# Reading a nanobody interface on a CAP domain protein, one mutant at a time

The target is a CAP domain-containing protein from the bacterium *Sphingomonas*; the sequence here may be just one domain of it. The binder is a nanobody, a single antibody domain that reaches its target mainly through three loops, CDR1, CDR2 and CDR3. Every structure and every binding outcome below comes from a computer model's prediction, not from a laboratory measurement.

Target sequence: MLARSARDWARYLARTGKFEHSPDSPWWSGPEGENLWAGTVNYYQPEAMVGLWASEKRAYKAGVFPNNSRTGRVEDVGHYTQLIWEKTGAVGCALERGRNEDFLVCRYTQAGNVLGERPI

Starting nanobody: EVQLVESGGGLVQAGGSLRLSCAASGFTFSIDKMYWYRQAPGKEREWVAAITRDGSTKYADSVKGRFTISRDNSKNTVYLQMNSLKPEDTAVYYCNVDSRIPQGFNLNYWGQGTQVTVSS

Modelled complex:
Amino acid sequence: MLARSARDWARYLARTGKFEHSPDSPWWSGPEGENLWAGTVNYYQPEAMVGLWASEKRAYKAGVFPNNSRTGRVEDVGHYTQLIWEKTGAVGCALERGRNEDFLVCRYTQAGNVLGERPI
Amino acid sequence: EVQLVESGGGLVQAGGSLRLSCAASGFTFSIDKMYWYRQAPGKEREWVAAITRDGSTKYADSVKGRFTISRDNSKNTVYLQMNSLKPEDTAVYYCNVDSRIPQGFNLNYWGQGTQVTVSS
């Protein structure tokens, strides 16, 4: 489910060249989390894409979301906090090639980045 | 400071009506979809209804025709009109909002919930 949903959305992004979040699916017990990545086509390996999300660890501090960034800005850690979110039990990802960019979409259930909860 | 303030729960006889409200404030990023979920004792949380920013709605089969979701974008408030209530509608009702970040991740927030009890 998650991987197919991620692939459908990544194909849309690749087809259109847009960088935007997918619509949520209303048919499971909670909202999905979504991490998006876009960059120069055929330049980055998938491990590097995820590695860029993971590198936000440098700014991460333990605490109650969204207060997890040493910079004071959740934008600097928000991919990473979803990656490490303890309550999240499933992930599905897809990578699709567009005209100028590769697009990686990962979707998560239970959604992380819940304000007022701790990532771990 | 982000806040979701739920109201309108209570005790009602079967066949009666209640109107729930959830006012969202303090969000730095736009609110895309707003949701109602519910959780009965001993059961998993289940989706009830969703409404998009442009007003499109979806409902779980169990409430279709009896419940109506609506929103007031000027007040960032979502409503759930619940008619023809049944004892099986007894649950804590949760507001959920999803805020999508241009950098490619989402934020999620759950309200604390409001109790709805339908007596037979």

Residues are numbered sequentially along each chain, so nanobody numbers may differ from antibody schemes.

The target's site combines loops (H21 to D24, P26 to E32, A111 to L115), a short strand (G33 to L36) and a helix carrying V74, E75, G78 and H79. It offers greasy patches at F65, V74 and L115, acidic side chains at D24, E32, E34 and E75, and many exposed backbone groups. In the starting model, the nanobody's CDR3 covers most of this surface, with K33 and F29 of CDR1 at its edge.

Each mutant is compared with the incumbent, the best design so far, and replaces it only if predicted to be better.

## K33V + N106L

Would the K33V + N106L mutant bind the target better or worse than the incumbent, here the starting design?

Worse, by the model's prediction, so the incumbent stays. K33, in CDR1, rests against target P23 and D24 and hydrogen-bonds to D24's backbone. N106, in CDR3, sits on G33, and its side chain bonds to E34's backbone. Neither replacement is placed with confidence. Valine and leucine side chains cannot form hydrogen bonds, which probably accounts for some of the loss, though the pair doesn't show which position matters more.

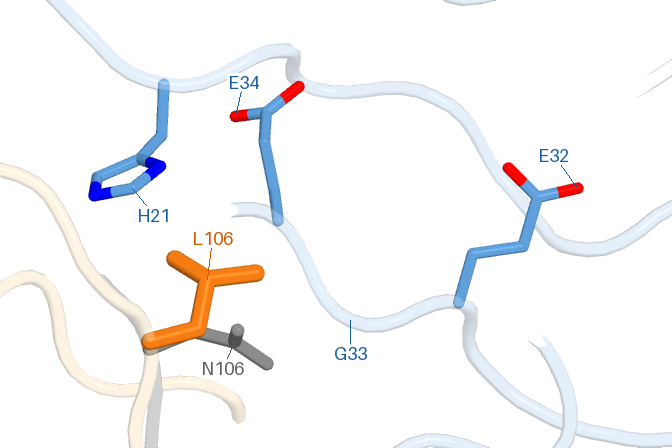
Close-up of N106L, with the old side chain in gray, the new one in orange and target residues H21, E32, G33 and E34 in blue. Only one of the repeated predictions is pictured each time, with dashes for its possible hydrogen bonds; the description keeps to bonds found in a majority of the models.

## Y35N + Q103L

What does Y35N + Q103L do to the interaction with the target?

It is predicted to loosen it, and the incumbent is kept. Y35, in CDR1, has no steady contact to lose. Q103, in CDR3, lies along target E75 while its backbone hydrogen-bonds to H79. The model is unsure where either new side chain goes, so the contacts cannot say why the mutant falls behind, or which replacement is responsible.

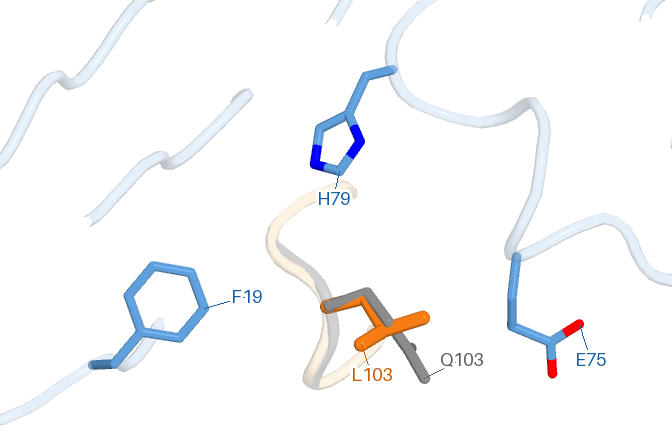
Close-up of Q103L with target residues F19, E75 and H79.

## K58Y

Does K58Y leave the target bound more firmly than the incumbent does?

Yes, more firmly, the model predicts, and K58Y is carried forward. K58, in CDR2, makes no steady contact with the target. Y58 settles against target W27. One aromatic ring meeting another is a plausible source of the gain, and since this replacement is made alone, the gain belongs to it.

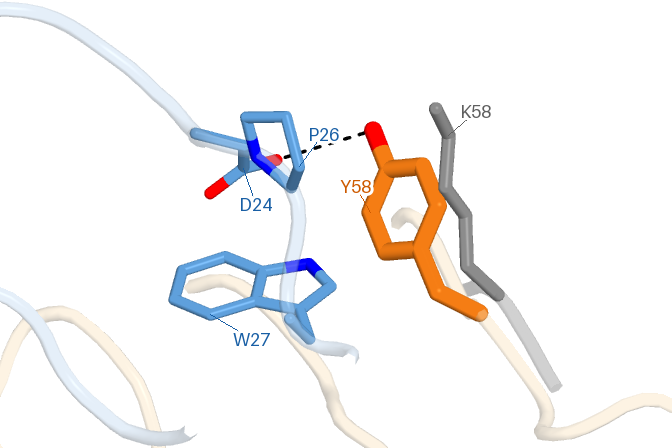
Close-up of K58Y with target residues D24, P26 and W27.

## T52S + R100H

Does T52S + R100H compromise binding?

It doesn't; predicted binding is stronger, and both replacements join the incumbent. Residue 52, in CDR2, has no steady target contact before or after. R100, in CDR3, lies on target H21 and hydrogen-bonds to the backbone of S22; H100 keeps H21 but gives up that bond. On paper the mutant has lost a contact, so the contacts don't explain the improvement, and the pair leaves the credit unassigned.

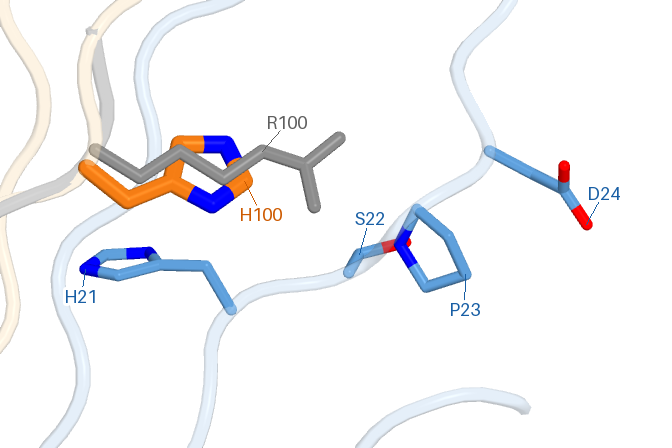
Close-up of R100H with target residues H21, S22, P23 and D24.

## Y35S + G104W

Compare the Y35S + G104W mutant with the incumbent: which is expected to bind the target more tightly?

The incumbent, by a wide margin, so it stays. Y35 now touches target W27. G104, in CDR3, pairs backbone to backbone with L36 and also bonds through its backbone to H79. Neither S35 nor W104 is modelled with confidence. Glycine has no side chain and tryptophan has the largest, so crowding at 104 is a likely cause, but Y35S changes at the same time and may contribute.

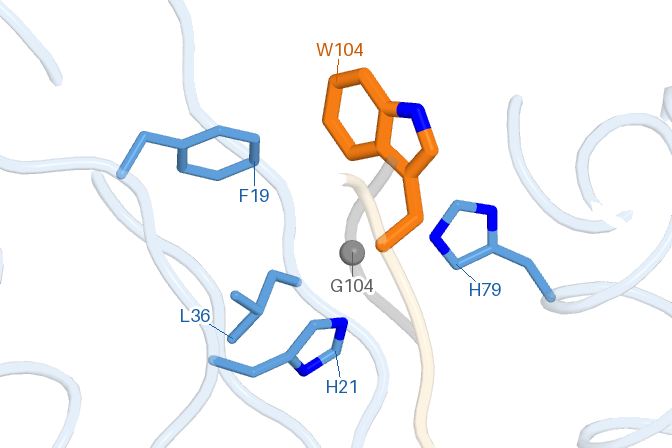
Close-up of G104W with target residues F19, H21, L36 and H79.

## Y35R + Y58D

Would the Y35R + Y58D mutant bind the target better or worse than the incumbent?

Neither; the two are predicted to be about the same, and the incumbent stays. Both tyrosines start against target W27. R35 moves to P31 instead, while D58 still reaches W27. Exchanging one contact for another may be why little changes. The result also suggests that these two positions tolerate quite different side chains, at least together.

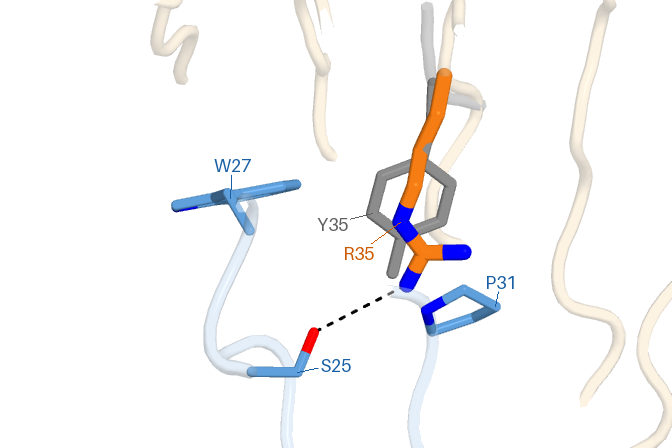
Close-up of Y35R with target residues S25, W27 and P31.

## N96F

What does N96F do to the interaction with the target?

It loosens it, according to the prediction, and the incumbent is retained. N96, near the start of CDR3, only grazes target P31; F96 sits firmly on it. Elsewhere, N108 leaves P31 for V114 and gains a side-chain hydrogen bond to G112's backbone, while F29 loses V74 and K33 loses P23. The bulkier ring wins its own contact, but the CDR1 losses may outweigh it.

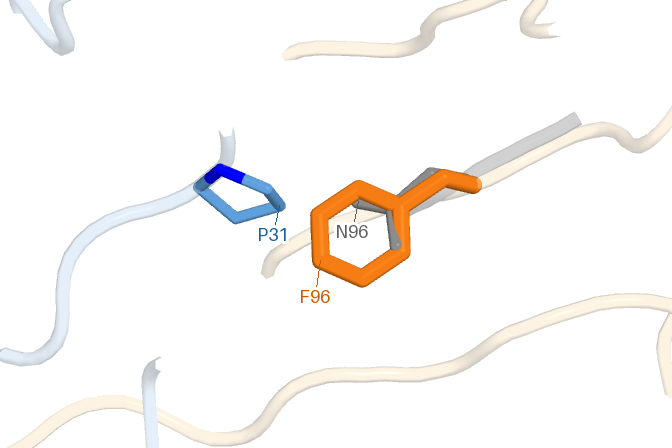
Close-up of N96F with target residue P31.

## I101V + N108F

Does I101V + N108F leave the target bound more firmly than the incumbent does?

No, just as firmly, in the model's estimate, so the incumbent stays. I101, in CDR3, makes a backbone hydrogen bond to target H21; V101 merely skims H21 and E75. N108, also in CDR3, sits on P31 and pairs through its backbone with N113 and L115. F108 keeps that pairing and spreads over P31, E32, G33 and A111. Y35 and A50 let go of W27, though Y35 picks up D24. Gains and losses may roughly cancel.

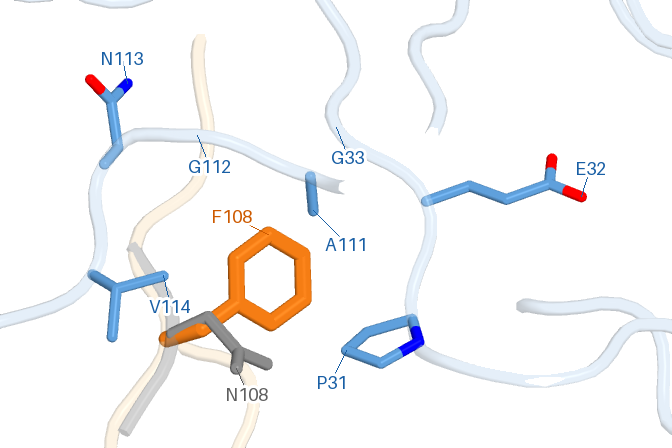
Close-up of N108F with target residues P31, E32, G33, A111, G112, N113 and V114.

## Y58R + I101V

Does Y58R + I101V compromise binding?

No, predicted binding is intact, though no better, and the incumbent is kept. Y58 gives up its place on target W27, and R58 only brushes S25 and W28. V101 again lacks the backbone bond to H21, and framework residue W110 loses P31. So many small losses at no predicted cost are hard to explain from the contacts. They do suggest that the W27 contact is not essential.

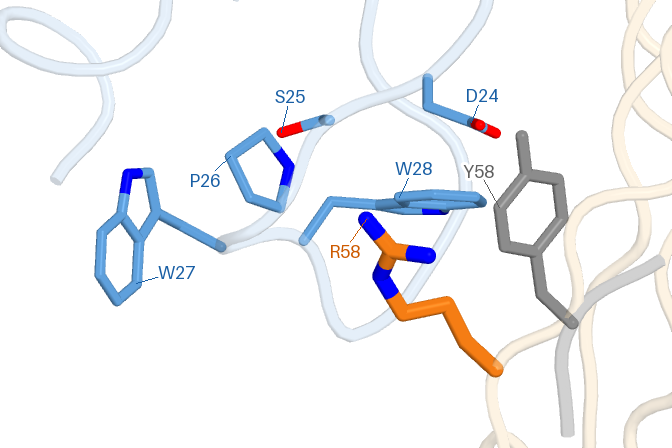
Close-up of Y58R with target residues D24, S25, P26, W27 and W28.

## S52N + L107F

Compare the S52N + L107F mutant with the incumbent: which is predicted to bind the target more tightly?

Neither; they look equivalent, and the incumbent stays. N52 only lightly meets target P23 and D24, where S52 had no steady contact. L107, in CDR3, is buried against F65 and L115, and F107 holds both and adds N113. One hydrophobic side chain replaces another on a greasy patch, which fits the unchanged outcome. F29 losing V74 and E75 may offset what is gained.

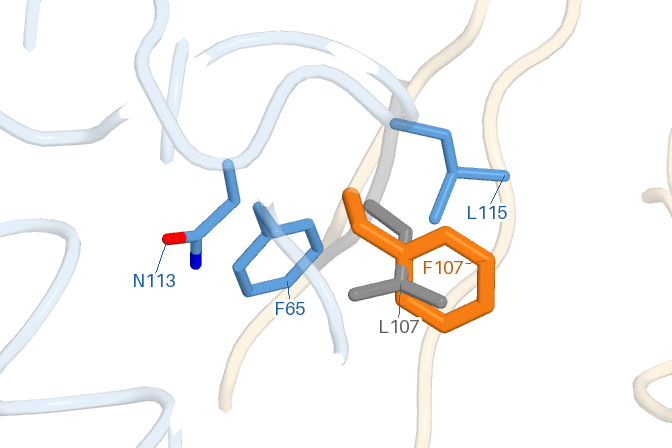
Close-up of L107F with target residues F65, N113 and L115.

## H100R + Q103A

Would the H100R + Q103A mutant bind the target better or worse than the incumbent?

Better, the model predicts, and both replacements are carried forward. R100 stays on target H21, regains the hydrogen bond to S22's backbone and forms a salt bridge with D24. A103 loses Q103's contact with E75 but keeps the backbone bond to H79. Opposite charges at R100 and D24 offer a reasonable explanation, yet Q103A could matter as much, and the pair cannot separate them.

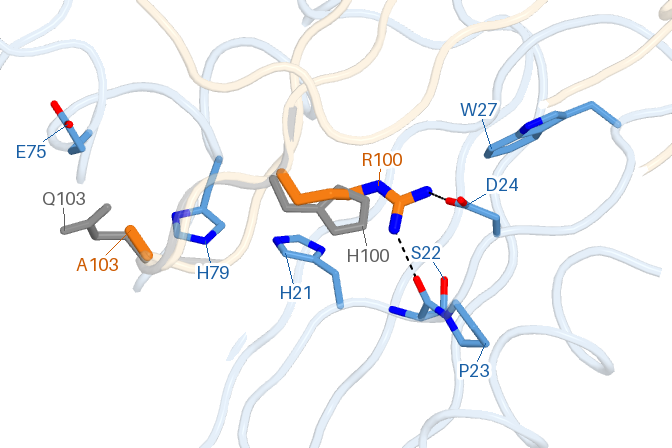
Close-up of Q103A and H100R with target residues H21, S22, P23, D24, W27, E75 and H79.

## F29Y + A103Y

What does F29Y + A103Y do to the interaction with the target?

It loosens it greatly, by prediction, so the incumbent stays. F29, in CDR1, rests on target V74, and A103 touches H79 only through its backbone. Neither tyrosine has a reliable modelled position. Tyrosine is far bulkier than alanine and, unlike phenylalanine, carries a polar hydroxyl, so either replacement could be to blame.

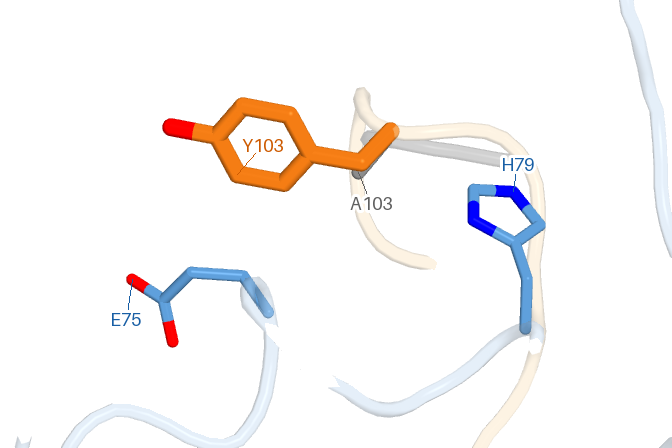
Close-up of A103Y with target residues E75 and H79.

## A103Y

Does A103Y, now made alone, leave the target bound more firmly than the incumbent does?

No, much less firmly, the model predicts, and the incumbent is kept. Y103 retains the backbone hydrogen bond to target H79 and even adds a contact with E75. This one replacement is therefore enough for a large predicted loss, while the effect of F29Y remains unknown. Since no contact is lost, the added bulk is the likeliest culprit.

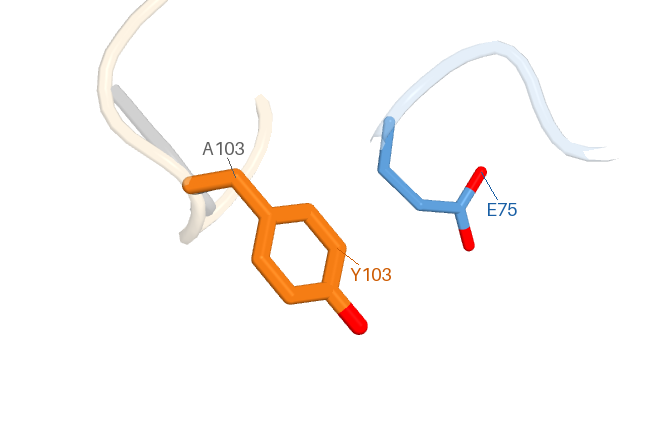
Close-up of A103Y with target residue E75.

## R100H + Y109S

Does R100H + Y109S compromise binding?

It doesn't; the prediction is that it strengthens it, and both replacements are adopted. H100 keeps target H21 but loses the bond to S22 and the salt bridge with D24. S109, late in CDR3, still touches L115 as Y109 did. The contacts don't explain the gain. Residue 100 has now switched in both directions within improved pairs, so neither histidine nor arginine can be called the better choice.

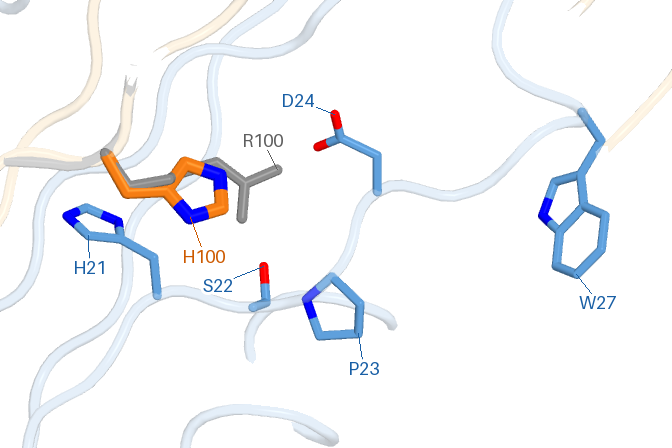
Close-up of R100H with target residues H21, S22, P23, D24 and W27.

## A103Y + N108F

Compare the A103Y + N108F mutant with the incumbent: which should bind the target more tightly?

The incumbent does, by a large predicted margin, and it stays. Y103 again leans on target E75 and keeps its backbone bond to H79. F108 keeps the backbone pairing with N113 and L115, but gives up N108's side-chain bond to G112 and its contact with V114 in exchange for P31, E32 and A111. Bulk at 103, already costly alone, probably explains much of this; the share due to N108F is unclear.

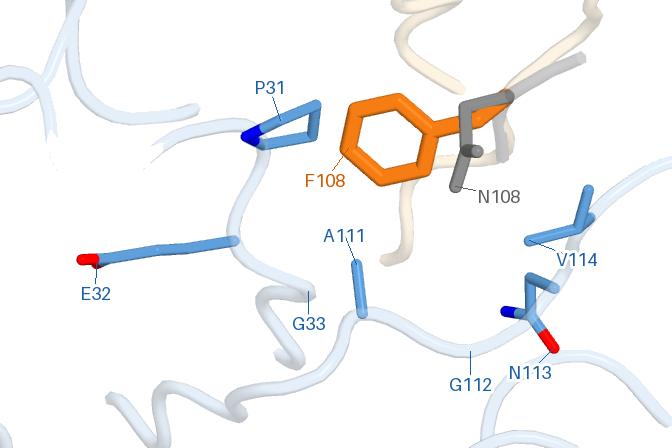
Close-up of N108F with target residues P31, E32, G33, A111, G112, N113 and V114.

## N96F, on the present incumbent

Would the N96F mutant bind the target better or worse than this incumbent?

Far worse, according to the model, so the incumbent stays. F96 once more gains a firm hold on target P31, where N96 only grazes it. Meanwhile F27 loses L115, F29 loses V74 and L107 loses N113. The large ring's local gain seems to come at the expense of contacts elsewhere.

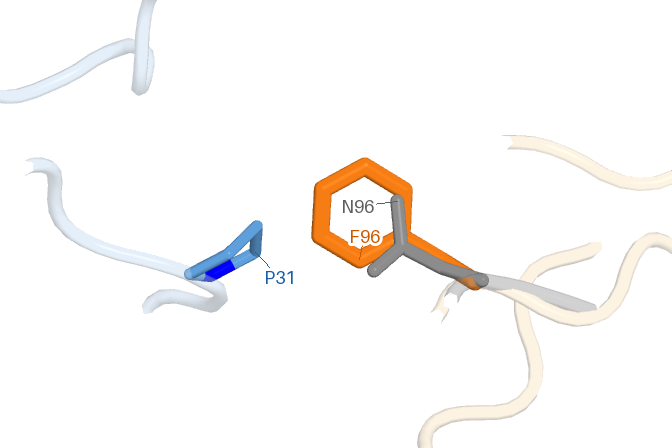
Close-up of N96F with target residue P31.

## I101S + N108F

What does I101S + N108F do to the interaction with the target?

It loosens it, in the model's view, and the incumbent is kept. S101 loses the backbone hydrogen bond to target H21. F108 trades the side-chain bond to G112 and the V114 contact for P31, E32 and A111. F27 and S109 also come away from L115. The lost hydrogen bonds are a plausible reason, but the blame cannot be divided between the two replacements.

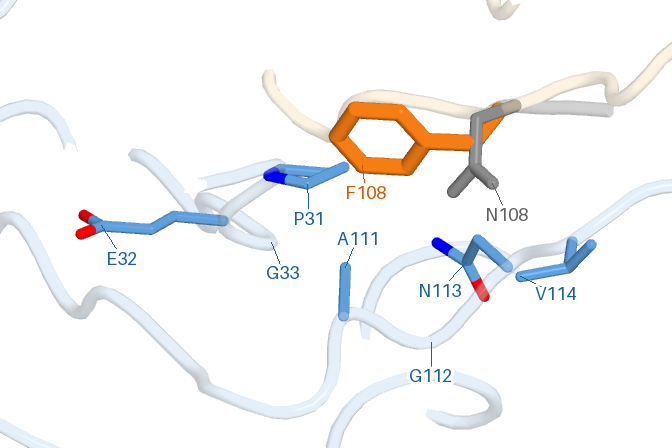
Close-up of N108F with target residues P31, E32, G33, A111, G112, N113 and V114.

## N108Q + S109Y

Does N108Q + S109Y leave the target bound more firmly than the incumbent does?

No, less firmly, by prediction, so the incumbent remains. Q108 keeps the backbone pairing with target N113 and L115 and the contact with V114, and adds P31 and A111, but its side chain no longer bonds to G112. Y109 touches L115, just as S109 does. Losing the G112 bond may hurt, though S109Y could also contribute.

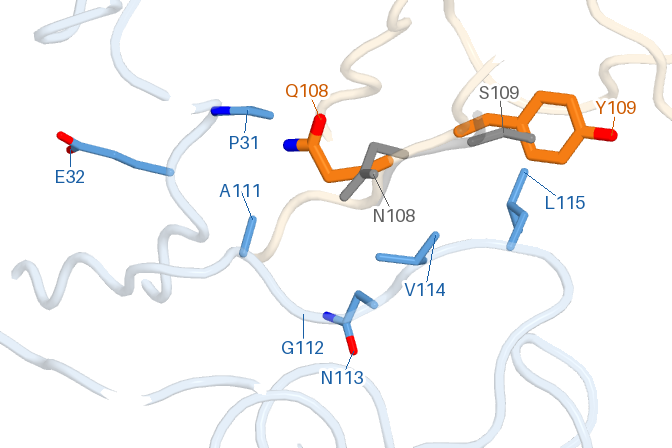
Close-up of N108Q and S109Y with target residues P31, E32, A111, G112, N113, V114 and L115.

## L107H

Does L107H compromise binding?

Yes, binding is predicted to be badly compromised, and the incumbent stands. H107 touches the same target residues as L107: F65, N113 and L115. Elsewhere F27 loses L115 and F29 loses V74. Histidine is more polar than leucine, which probably suits the greasy surface of F65 and L115 poorly.

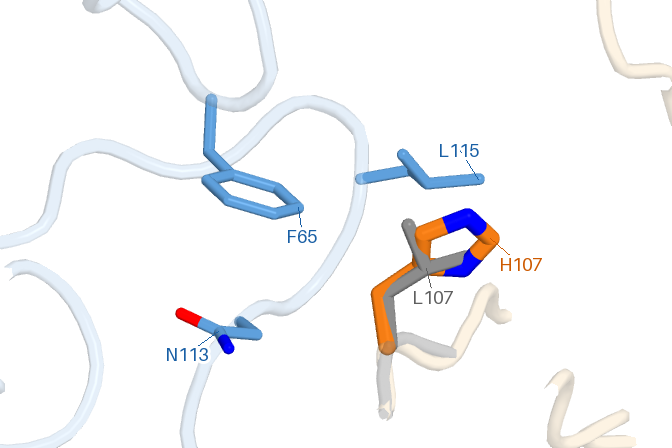
Close-up of L107H with target residues F65, N113 and L115.

## The best design

The overall best is the incumbent that came from R100H + Y109S. It differs from the start by T52S, K58Y, R100H, Q103A and Y109S, and is predicted to bind far better, with moderate confidence in its modelled interface.

Final nanobody: EVQLVESGGGLVQAGGSLRLSCAASGFTFSIDKMYWYRQAPGKEREWVAAISRDGSTYYADSVKGRFTISRDNSKNTVYLQMNSLKPEDTAVYYCNVDSHIPAGFNLNSWGQGTQVTVSS

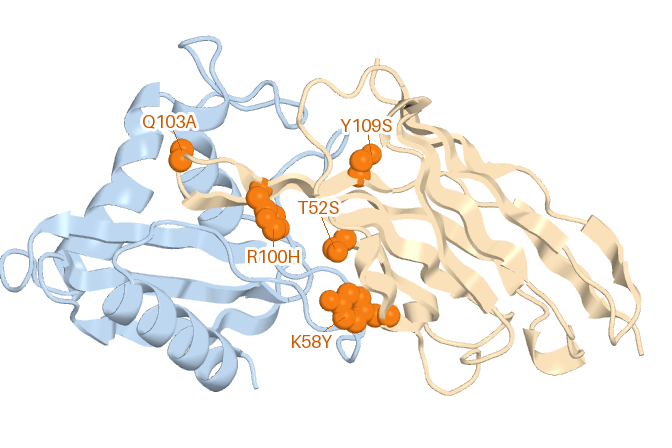
The whole final complex, with the target in pale blue, the binder in pale orange and the side chains that differ from the start as orange spheres.

## What this target wants from a binder

The predictions favor a CDR3 that carries most of the interface. At 107 they favor a hydrophobic side chain against target F65 and L115: leucine serves well, phenylalanine is tolerated alongside S52N, and histidine is costly by itself.

At 103 they favor something small. Alanine appears in an improved pair, while tyrosine alone brings a large loss despite touching E75. Glycine at 104 also looks worth keeping, since its backbone bonds to L36 and H79, but tryptophan was tried there only together with Y35S. At 96, asparagine is preferred; phenylalanine loses both times it is made alone.

Side chains that bond to the target's backbone seem valuable at K33, N106 and N108, with some doubt. K33 and N106 were replaced only together. At 108, phenylalanine is neutral in one pair and harmful in two others, and glutamine falls behind in its only pair.

At 58, tyrosine improves on lysine, yet arginine and aspartate hold level in pairs, so an aromatic there is helpful rather than required. Position 100 stays open between histidine and arginine. Serine at 109 looks favorable, but was never tested alone.

The broadest caution concerns bulk. In these predictions, a large side chain can gain a contact of its own and still weaken the whole, so a new contact is best judged alongside those it displaces.